# A minibinder interface on a Drosophila cystatin domain-containing protein

A tyrosine in a loop of the target, a cystatin domain-containing protein from Drosophila, marks one end of the site addressed by this 63-residue minibinder. The rest of the site takes in a β-strand and a neighbouring stretch of helix and loop rich in aromatic and basic residues. All structures and binding outcomes described here are computed rather than measured.

Target sequence: MSGWLWFLVCLGFSIAAHHRSFRFEVNNFYIRPTVRDIFESINWTQPNRSTLSIAWILKRQIDQMDLETSLDIIKSDKQKMRLYHIRLDACKFLTTIHKNRIFTLLAKSVNRGSNEHLKCPLKPSFNYTISNMHLSEDDFPQYVPECHFKAISKFYIHQKVAVRMLLEGEVDYKH

Starting binder sequence: MKPSKKLQEDIEYLKLLQMIADNPESAEEEGLGKSVEISDEGKEEFERQKKEVAKRMKEEAAQ

Predicted structure:
């Protein structure tokens, strides 16, 4: 078996990799603390239409945290459809080697830009940052319908909502 | 006998819906979930798309 045959296979594999025709774009994003004693600061920026950067400093240690999130889409015909609603252990999510494909993509998006490996307990008086957070379109199937999406998230510390988060955007083929 | 662009897109969308449909069971298996569900609307969309792909595959095979 010649070495050049393996080179051609690798080259063909590389040529087969290509960008998706669509982009995930963020139209609206906010984070709202709903308890007064948790953040010393929290802020975010949107470096470009597909990317978010978040930074926060905690007043106290966070030992346990749940994430509740829902995803809605609005198709071009204005039909609203809720795709899922989940509540999960966010601390465990941060440290799990995920088998689920969507969970892997979300964890990858968070971990790639983080200045610290995120795990519980989260430290007080530390400037946590996630820089240039985005979902890679190449991790999704080659076609995703044009739609508007809305993700609503709540972070619970114990049994109390401590943060509400909204992410609103679109799948866009114009670029 | 290549599938049409429309059929290819329908198959890709079905792949996306399958990824979403896997979430509740996976969260439980990974020990993450406390309350996990695909909505009735999401389940209906997944089943609808399966039928649409099957229908289009038969139509294009007959051409």
């Amino acid at each position: 078996m010649s070495g050049w045959l393996w080179f051609l296979v690798c080259l063909g594999f590389s040529i087969a990799a290509h960008h998706r025709s669509f982009r995930f774009e963020v139209n609206n994003f906010y984070i709202r603390p709903t308890v007064r004693d948790i953040f010393e600061s929290i802020n975010w920026t949107q470096p470009n239409r597909s990317t978010l950067s978040i930074a926060w400093i905690l007043k106290r240690q966070i030992d346990q945290m749940d994430l509740e999130t829902s995803l809605d889409i609005i198709k071009s015909d204005k039909q609203k459809m809720r795709l899922y609603h989940i509540r999960l252990d966010a601390c465990k999510f941060l440290t799990t080697i995920h088998k689920n494909r969507i969970f892997t993509l979300l964890a990858k998006s968070v971990n790639r830009g983080s200045n610290e490996h995120l795990k519980c307990p989260l430290k007080p008086s530390f400037n946590y940052t996630i820089s240039n957070m985005h979902l890679s379109e190449d991790d999704f199937p080659q076609y995703v319908p044009e739609c508007h999406f809305k993700a609503i998230s709540k972070f619970y510390i114990h049994q109390k909502v401590a943060v509400r988060m909204l992410l609103e955007g679109e799948v866009d083929y114009k670029h | 006998m290549k599938p049409s662009k429309k059929l290819q897109e329908d198959i890709e969308y079905l792949k996306l819906l399958q990824m979403i449909a896997d979430n509740p069971e996976s969260a439980e298996e990974e020990g993450l979930g406390k309350s996990v569900e695909i909505s009735d609307e999401g389940k209906e969309e997944f089943e609808r798309q399966k039928k649409e792909v099957a229908k289009r595959m038969k139509e294009e095979a007959a051409q």

The tyrosine is Y143, and it lies against E9, E12 and Y13 of the binder's first helix. That helix continues past target P141 towards I102 and F103. A connecting segment of loops and a short strand then pairs with the target's backbone, and a second helix sits beside target M81 and K75. Each round makes one substitution in the parent, meaning the best design so far.

## The two binder helices

Round 1 tests E12N, which is predicted to weaken the interaction with the target. In the parent, E12 of the first helix rests against target P141, Q142 and Y143 and forms a hydrogen bond with the Q142 backbone. Asparagine is shorter and uncharged, and may be unable to reach the loop in the same way. Its position cannot be modelled reliably, so this explanation is tentative.

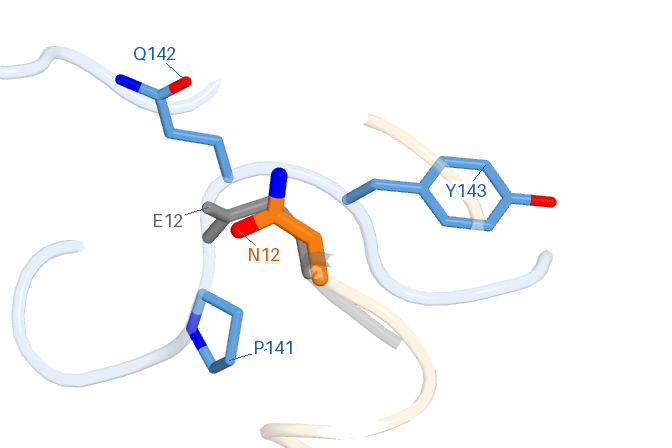
The E12N site with target P141, Q142 and Y143, showing the old side chain in gray, the new one in orange and target residues in blue. Each close-up shows one of several predicted models, with close polar atoms joined by dashes; the text counts only contacts that most of the models share.

What G42L does to predicted binding in round 2 is improve it. Glycine at this position in the second helix only grazes target M81, R82 and L83, whereas leucine settles against L83. Contacts also appear elsewhere: binder M19 meets target F140, binder N23 meets target I102, and the backbone of binder G31 hydrogen-bonds to target K92. Added nonpolar contact and leucine's greater preference for helices could both contribute. G42L is carried forward.

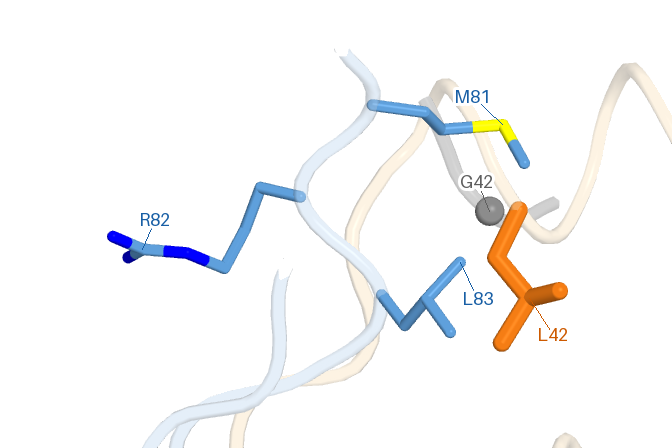
The G42L site with target M81, R82 and L83.

Once M19E is made in round 3, the binder is expected to grip the target far more loosely than the parent does. M19, in the first helix, lies among target R101, I102, F140 and P141, a largely nonpolar patch despite the arginine. The placement of the glutamate is uncertain, but a likely cause of the loss is the cost of drawing a carboxylate out of water into these surroundings.

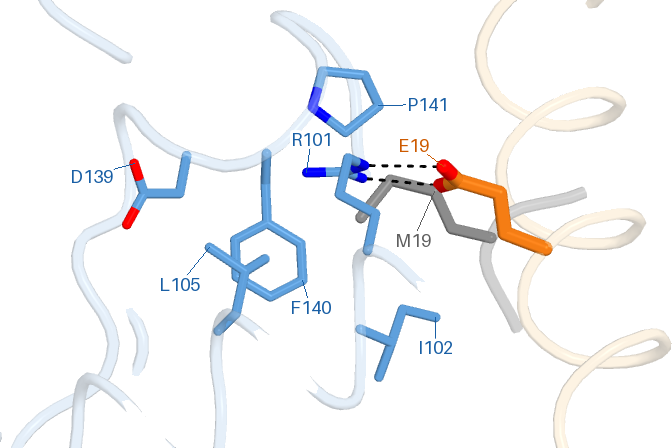
The M19E site with target R101, I102, F140 and P141 among the residues drawn.

The computed outcome of M19F in round 4 is a loss of binding. Phenylalanine keeps the contacts with target R101, I102 and F140 but gives up P141, and binder E12 also loses its contact with that proline. Hydrophobicity alone therefore seems insufficient. A rigid ring may fit less well than a flexible methionine between the target's helix and loop.

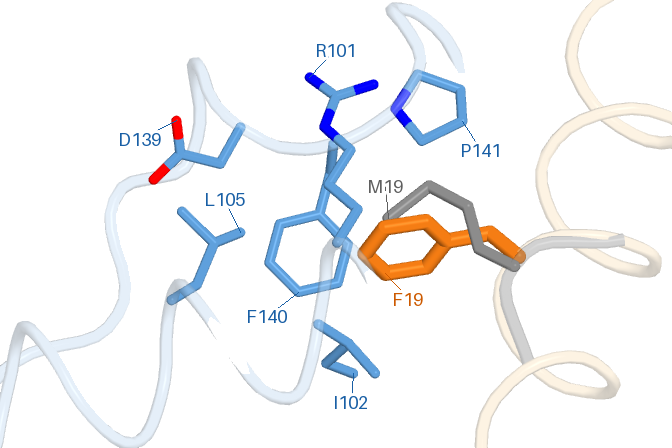
The M19F site beside target R101, I102, F140 and P141.

Round 5 introduces M19R, which weakens the modelled interaction. Arginine touches target R101 and P141 and adds a hydrogen bond to the backbone of target D139, but it leaves I102 and F140 and brings its positive charge close to that of R101. Repulsion and lost nonpolar contact plausibly outweigh the new bond. The parent keeps M19, which appears to suit this patch by being both uncharged and pliable.

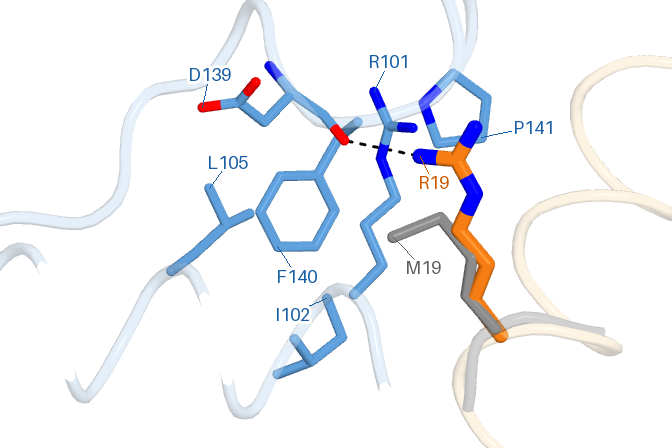
The M19R site with nearby target residues, including R101, I102, D139 and P141.

In round 6, the effect of N23L on predicted binding is to improve it. In the parent, N23 of the first helix hydrogen-bonds to target Y84 and N100 while lying against Y84, I102 and F103. Leucine forfeits the hydrogen bonds and retains the packing partners. These aromatic and aliphatic neighbours probably favor a nonpolar side chain, since a partly buried amide must repay the cost of shedding its water. N23L joins G42L in the parent, although binder M19 no longer contacts target F140.

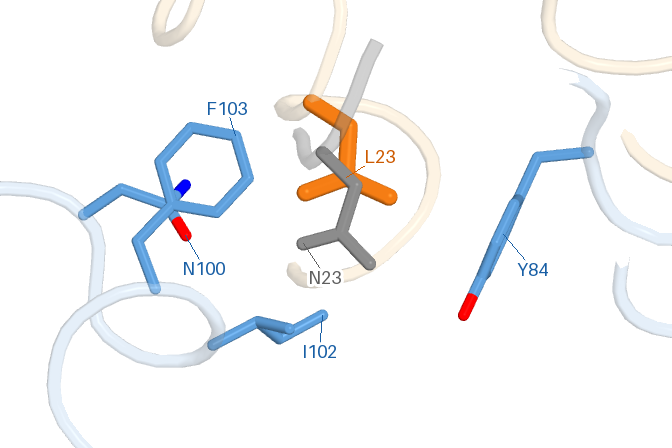
The N23L site with target Y84, N100, I102 and F103.

## The connecting segment and the first helix

With K34H in place in round 7, the binder is predicted to hold the target about as tightly as the parent does. K34, in a binder loop, forms a salt bridge with target D66, lies against D66 and R87, and shares a backbone hydrogen bond with R87. Histidine preserves the packing and the backbone bond, exchanges the salt bridge for a hydrogen bond, and reaches target L88. Binder E41 also gains a hydrogen bond to the backbone of target R82. The exchanges seem to balance, and K34 stays.

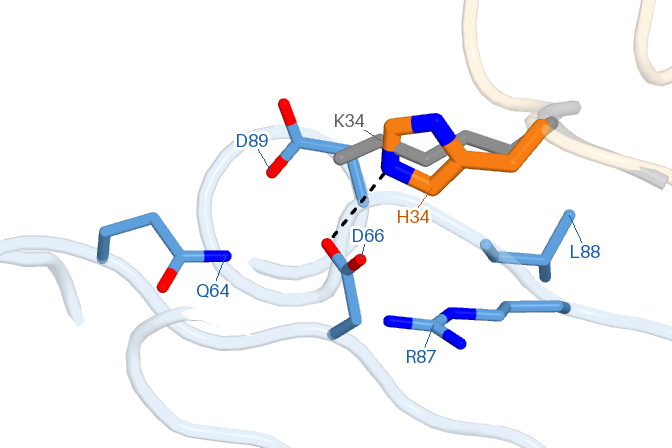
The K34H site with target Q64, D66, R87, L88 and D89.

The result of L16S in round 8 is a predicted loss of binding. L16 projects from the first helix onto target P141 and V144, while serine makes only glancing contact with P141, Y143 and V144. The small polar side chain presumably leaves this hydrophobic part of the target loop poorly covered.

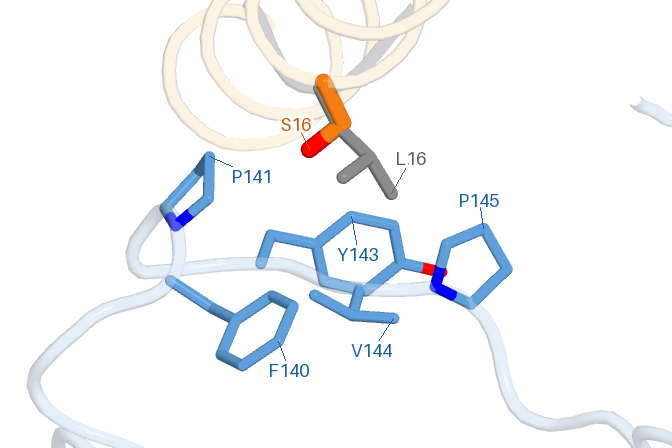
The L16S site with target F140, P141, Y143, V144 and P145.

Round 9 tests V36R, which is computed to weaken the interaction. V36, in the binder's short strand, rests on target I86. Arginine keeps that contact and adds target H85. Elsewhere, binder I20 meets target L83 and binder E41 bonds to the backbone of target R82, but the backbone hydrogen bond between binder S39 and target L83 disappears. Valine's branched side chain favors strand geometry, so its replacement may disturb the pairing by more than the added contacts can offset.

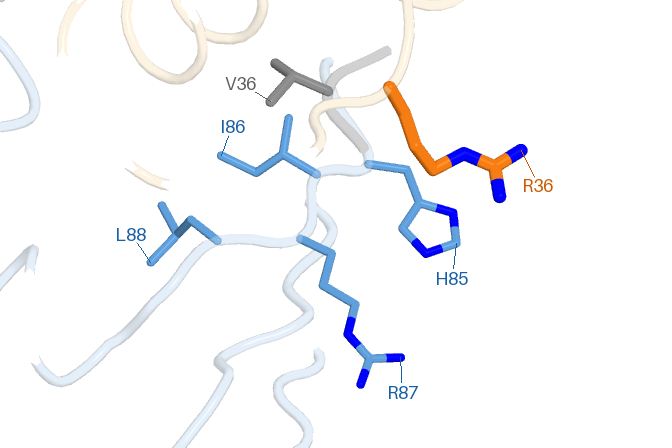
The V36R site with target H85, I86, R87 and L88.

What E30D does to predicted binding in round 10 is essentially nothing. At the end of the first helix, E30 lies against target H98 and hydrogen-bonds to it and to the backbone of K99 and N100. The shorter aspartate instead touches target T96 and makes a backbone hydrogen bond to K92, while binder L42 loses its contact with target L83. The original polar network thus appears replaceable, though the variant offers no clear gain and E30 is retained.

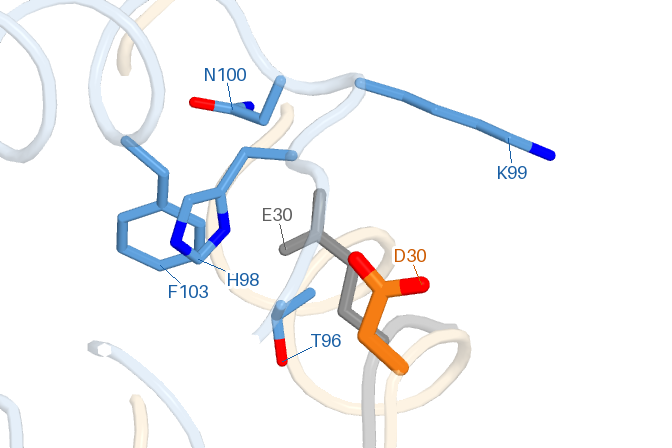
The E30D site with target T96, H98, K99, N100 and F103.

Once L23I is made in round 11, the binder is expected to grip about as tightly as the parent. Isoleucine meets target Y84, I102 and F103, as leucine does, and also reaches I86. Taken with round 6, this suggests that nonpolar character matters more here than where the side chain branches. Leucine remains in the parent.

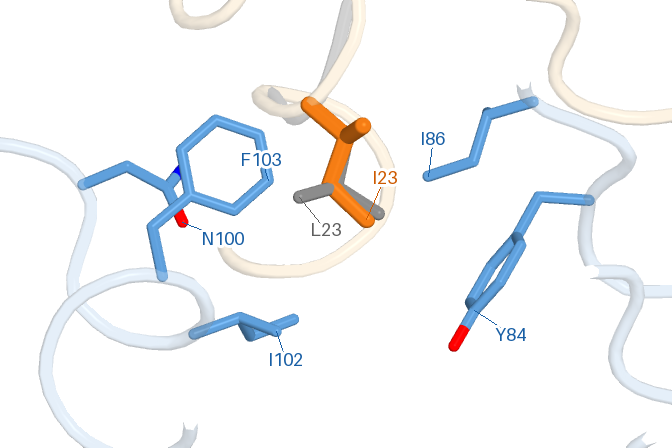
The L23I site with target Y84, I86, N100, I102 and F103.

## The second helix and the central loop

The outcome of E41Q in round 12 is no real change in computed binding. E41, in the second helix, lies against target M81. Glutamine maintains this contact and adds hydrogen bonds to the backbone of target K80 and R82. Such bonds may simply replace those otherwise made with water, and the negative charge seems dispensable. The substitution is not adopted.

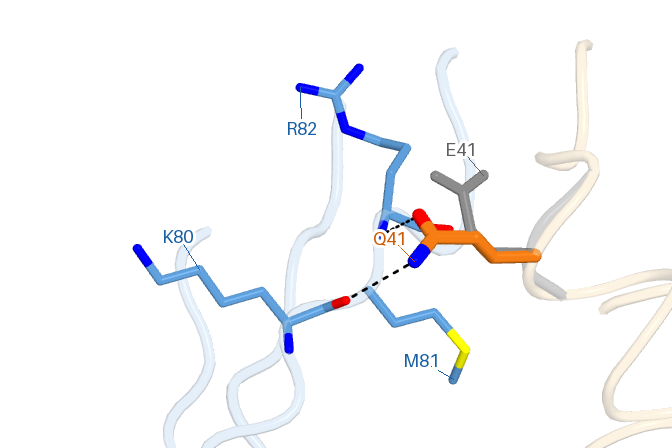
The E41Q site with target K80, M81 and R82.

Round 13 makes E41L, which is predicted to weaken the interaction. Leucine touches target M81 just as glutamate does, so the contacts do not account for the loss. Because glutamine is tolerated, one possibility is that the position is partly exposed to water and prefers a polar side chain, charged or not.

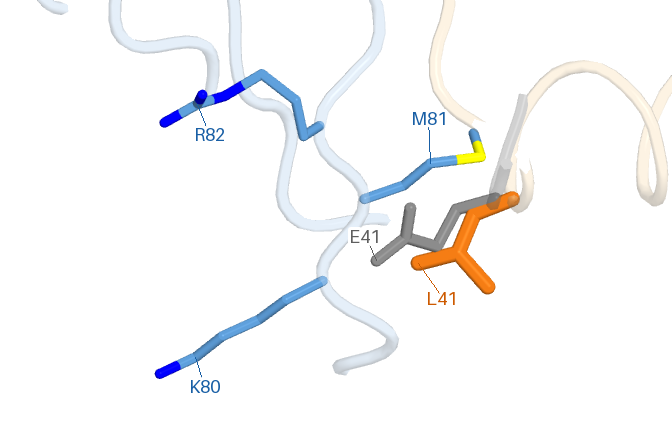
The E41L site beside target K80, M81 and R82.

In round 14, S35Q does essentially nothing to modelled binding. S35, in the loop preceding the binder's strand, forms a backbone-to-backbone hydrogen bond with target R87, and glutamine does the same. An interaction made through the main chain would reasonably tolerate this change of side chain. The parent keeps S35.

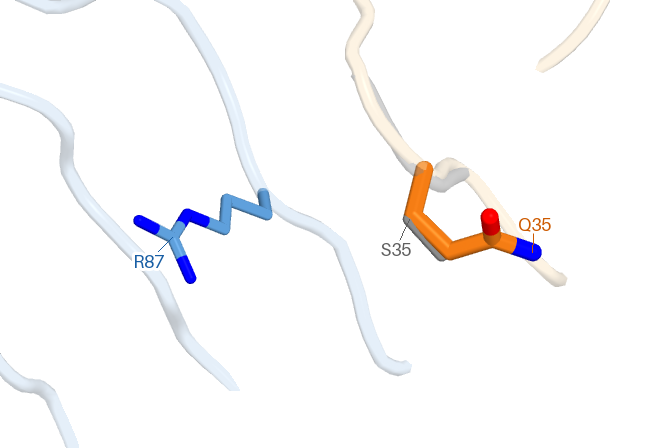
The S35Q site with target R87.

After L32F in round 15, the binder is predicted to grip the target more tightly than the parent does. L32, in the loop following the first helix, contacts target K92, F93 and F103 and shares a backbone hydrogen bond with D89. Phenylalanine gives up that bond and the F103 contact, keeps K92 and F93, and extends to L88, T96 and H98. Binder S35 also comes to rest against target L88. The broad ring probably covers this mixed aromatic and aliphatic surface more fully. L32F is carried forward.

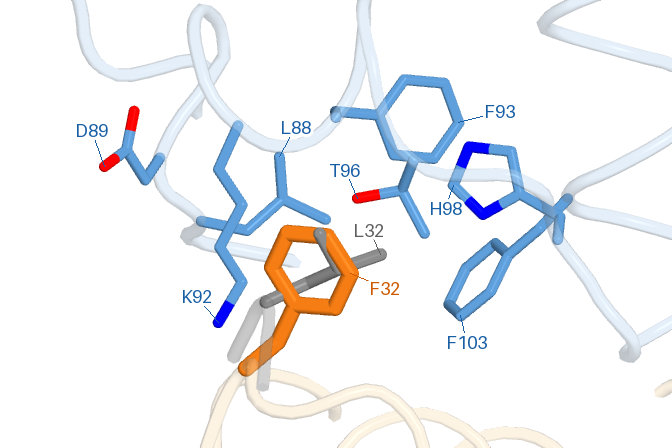
The L32F site with target L88, D89, K92, F93, T96, H98 and F103.

The predicted outcome of L42W in round 16 is a loss of binding. In the current parent, L42 only brushes target M81, R82 and L83, whereas tryptophan sits against M81 and L83. The closer contact does not explain the result, although a bulky indole could strain the placement of the second helix. With leucine favored over both glycine and tryptophan, an intermediate size appears to suit the position.

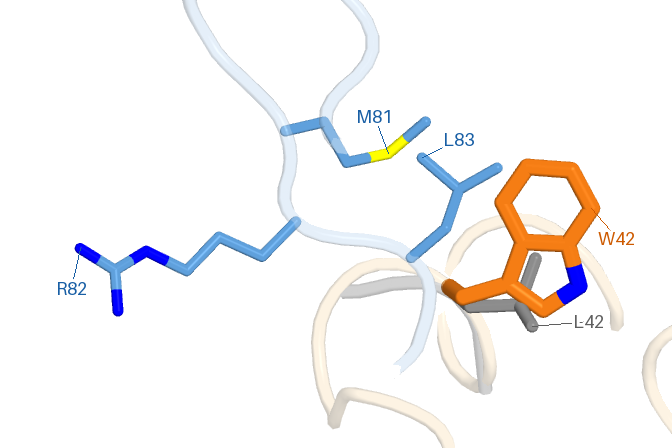
The L42W site with target M81, R82 and L83.

## The interface as a whole

The best design combines N23L, L32F and G42L. It is predicted to bind far better than the starting design, and its interface is modelled with confidence.

Final binder sequence: MKPSKKLQEDIEYLKLLQMIADLPESAEEEGFGKSVEISDELKEEFERQKKEVAKRMKEEAAQ

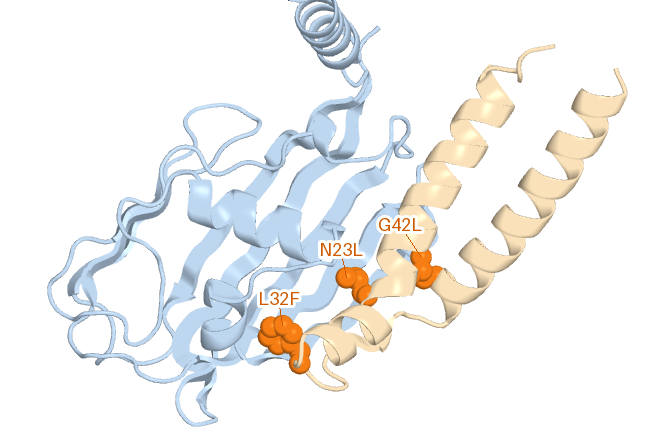
The whole final complex, with the target in pale blue, the binder in pale orange and the side chains introduced by N23L, L32F and G42L as orange spheres.

The predictions favor a binder that presents well-fitted nonpolar side chains along its first helix and the following loop. These are leucine at 16 against target P141 and V144, flexible methionine at 19 against R101, I102 and P141, leucine or isoleucine at 23 against Y84, I102 and F103, and phenylalanine at 32 beside L88, F93 and H98. They also favor glutamate over asparagine at binder position 12 next to the Y143 loop, valine at 36 within the segment that pairs with the target strand, and a medium-sized aliphatic residue at 42, even though its direct contact in the final model is slight.

Binder positions 30, 34, 35 and 41 tolerate the polar replacements tried, without a predicted gain. The changes the predictions disfavor are a charge of either sign or a phenyl ring at 19, a small polar residue at 16, arginine at 36, leucine at 41 and tryptophan at 42. Added contacts or hydrogen bonds do not by themselves improve computed binding to this target, which appears to depend more on matching each side chain's size and polarity to its surroundings.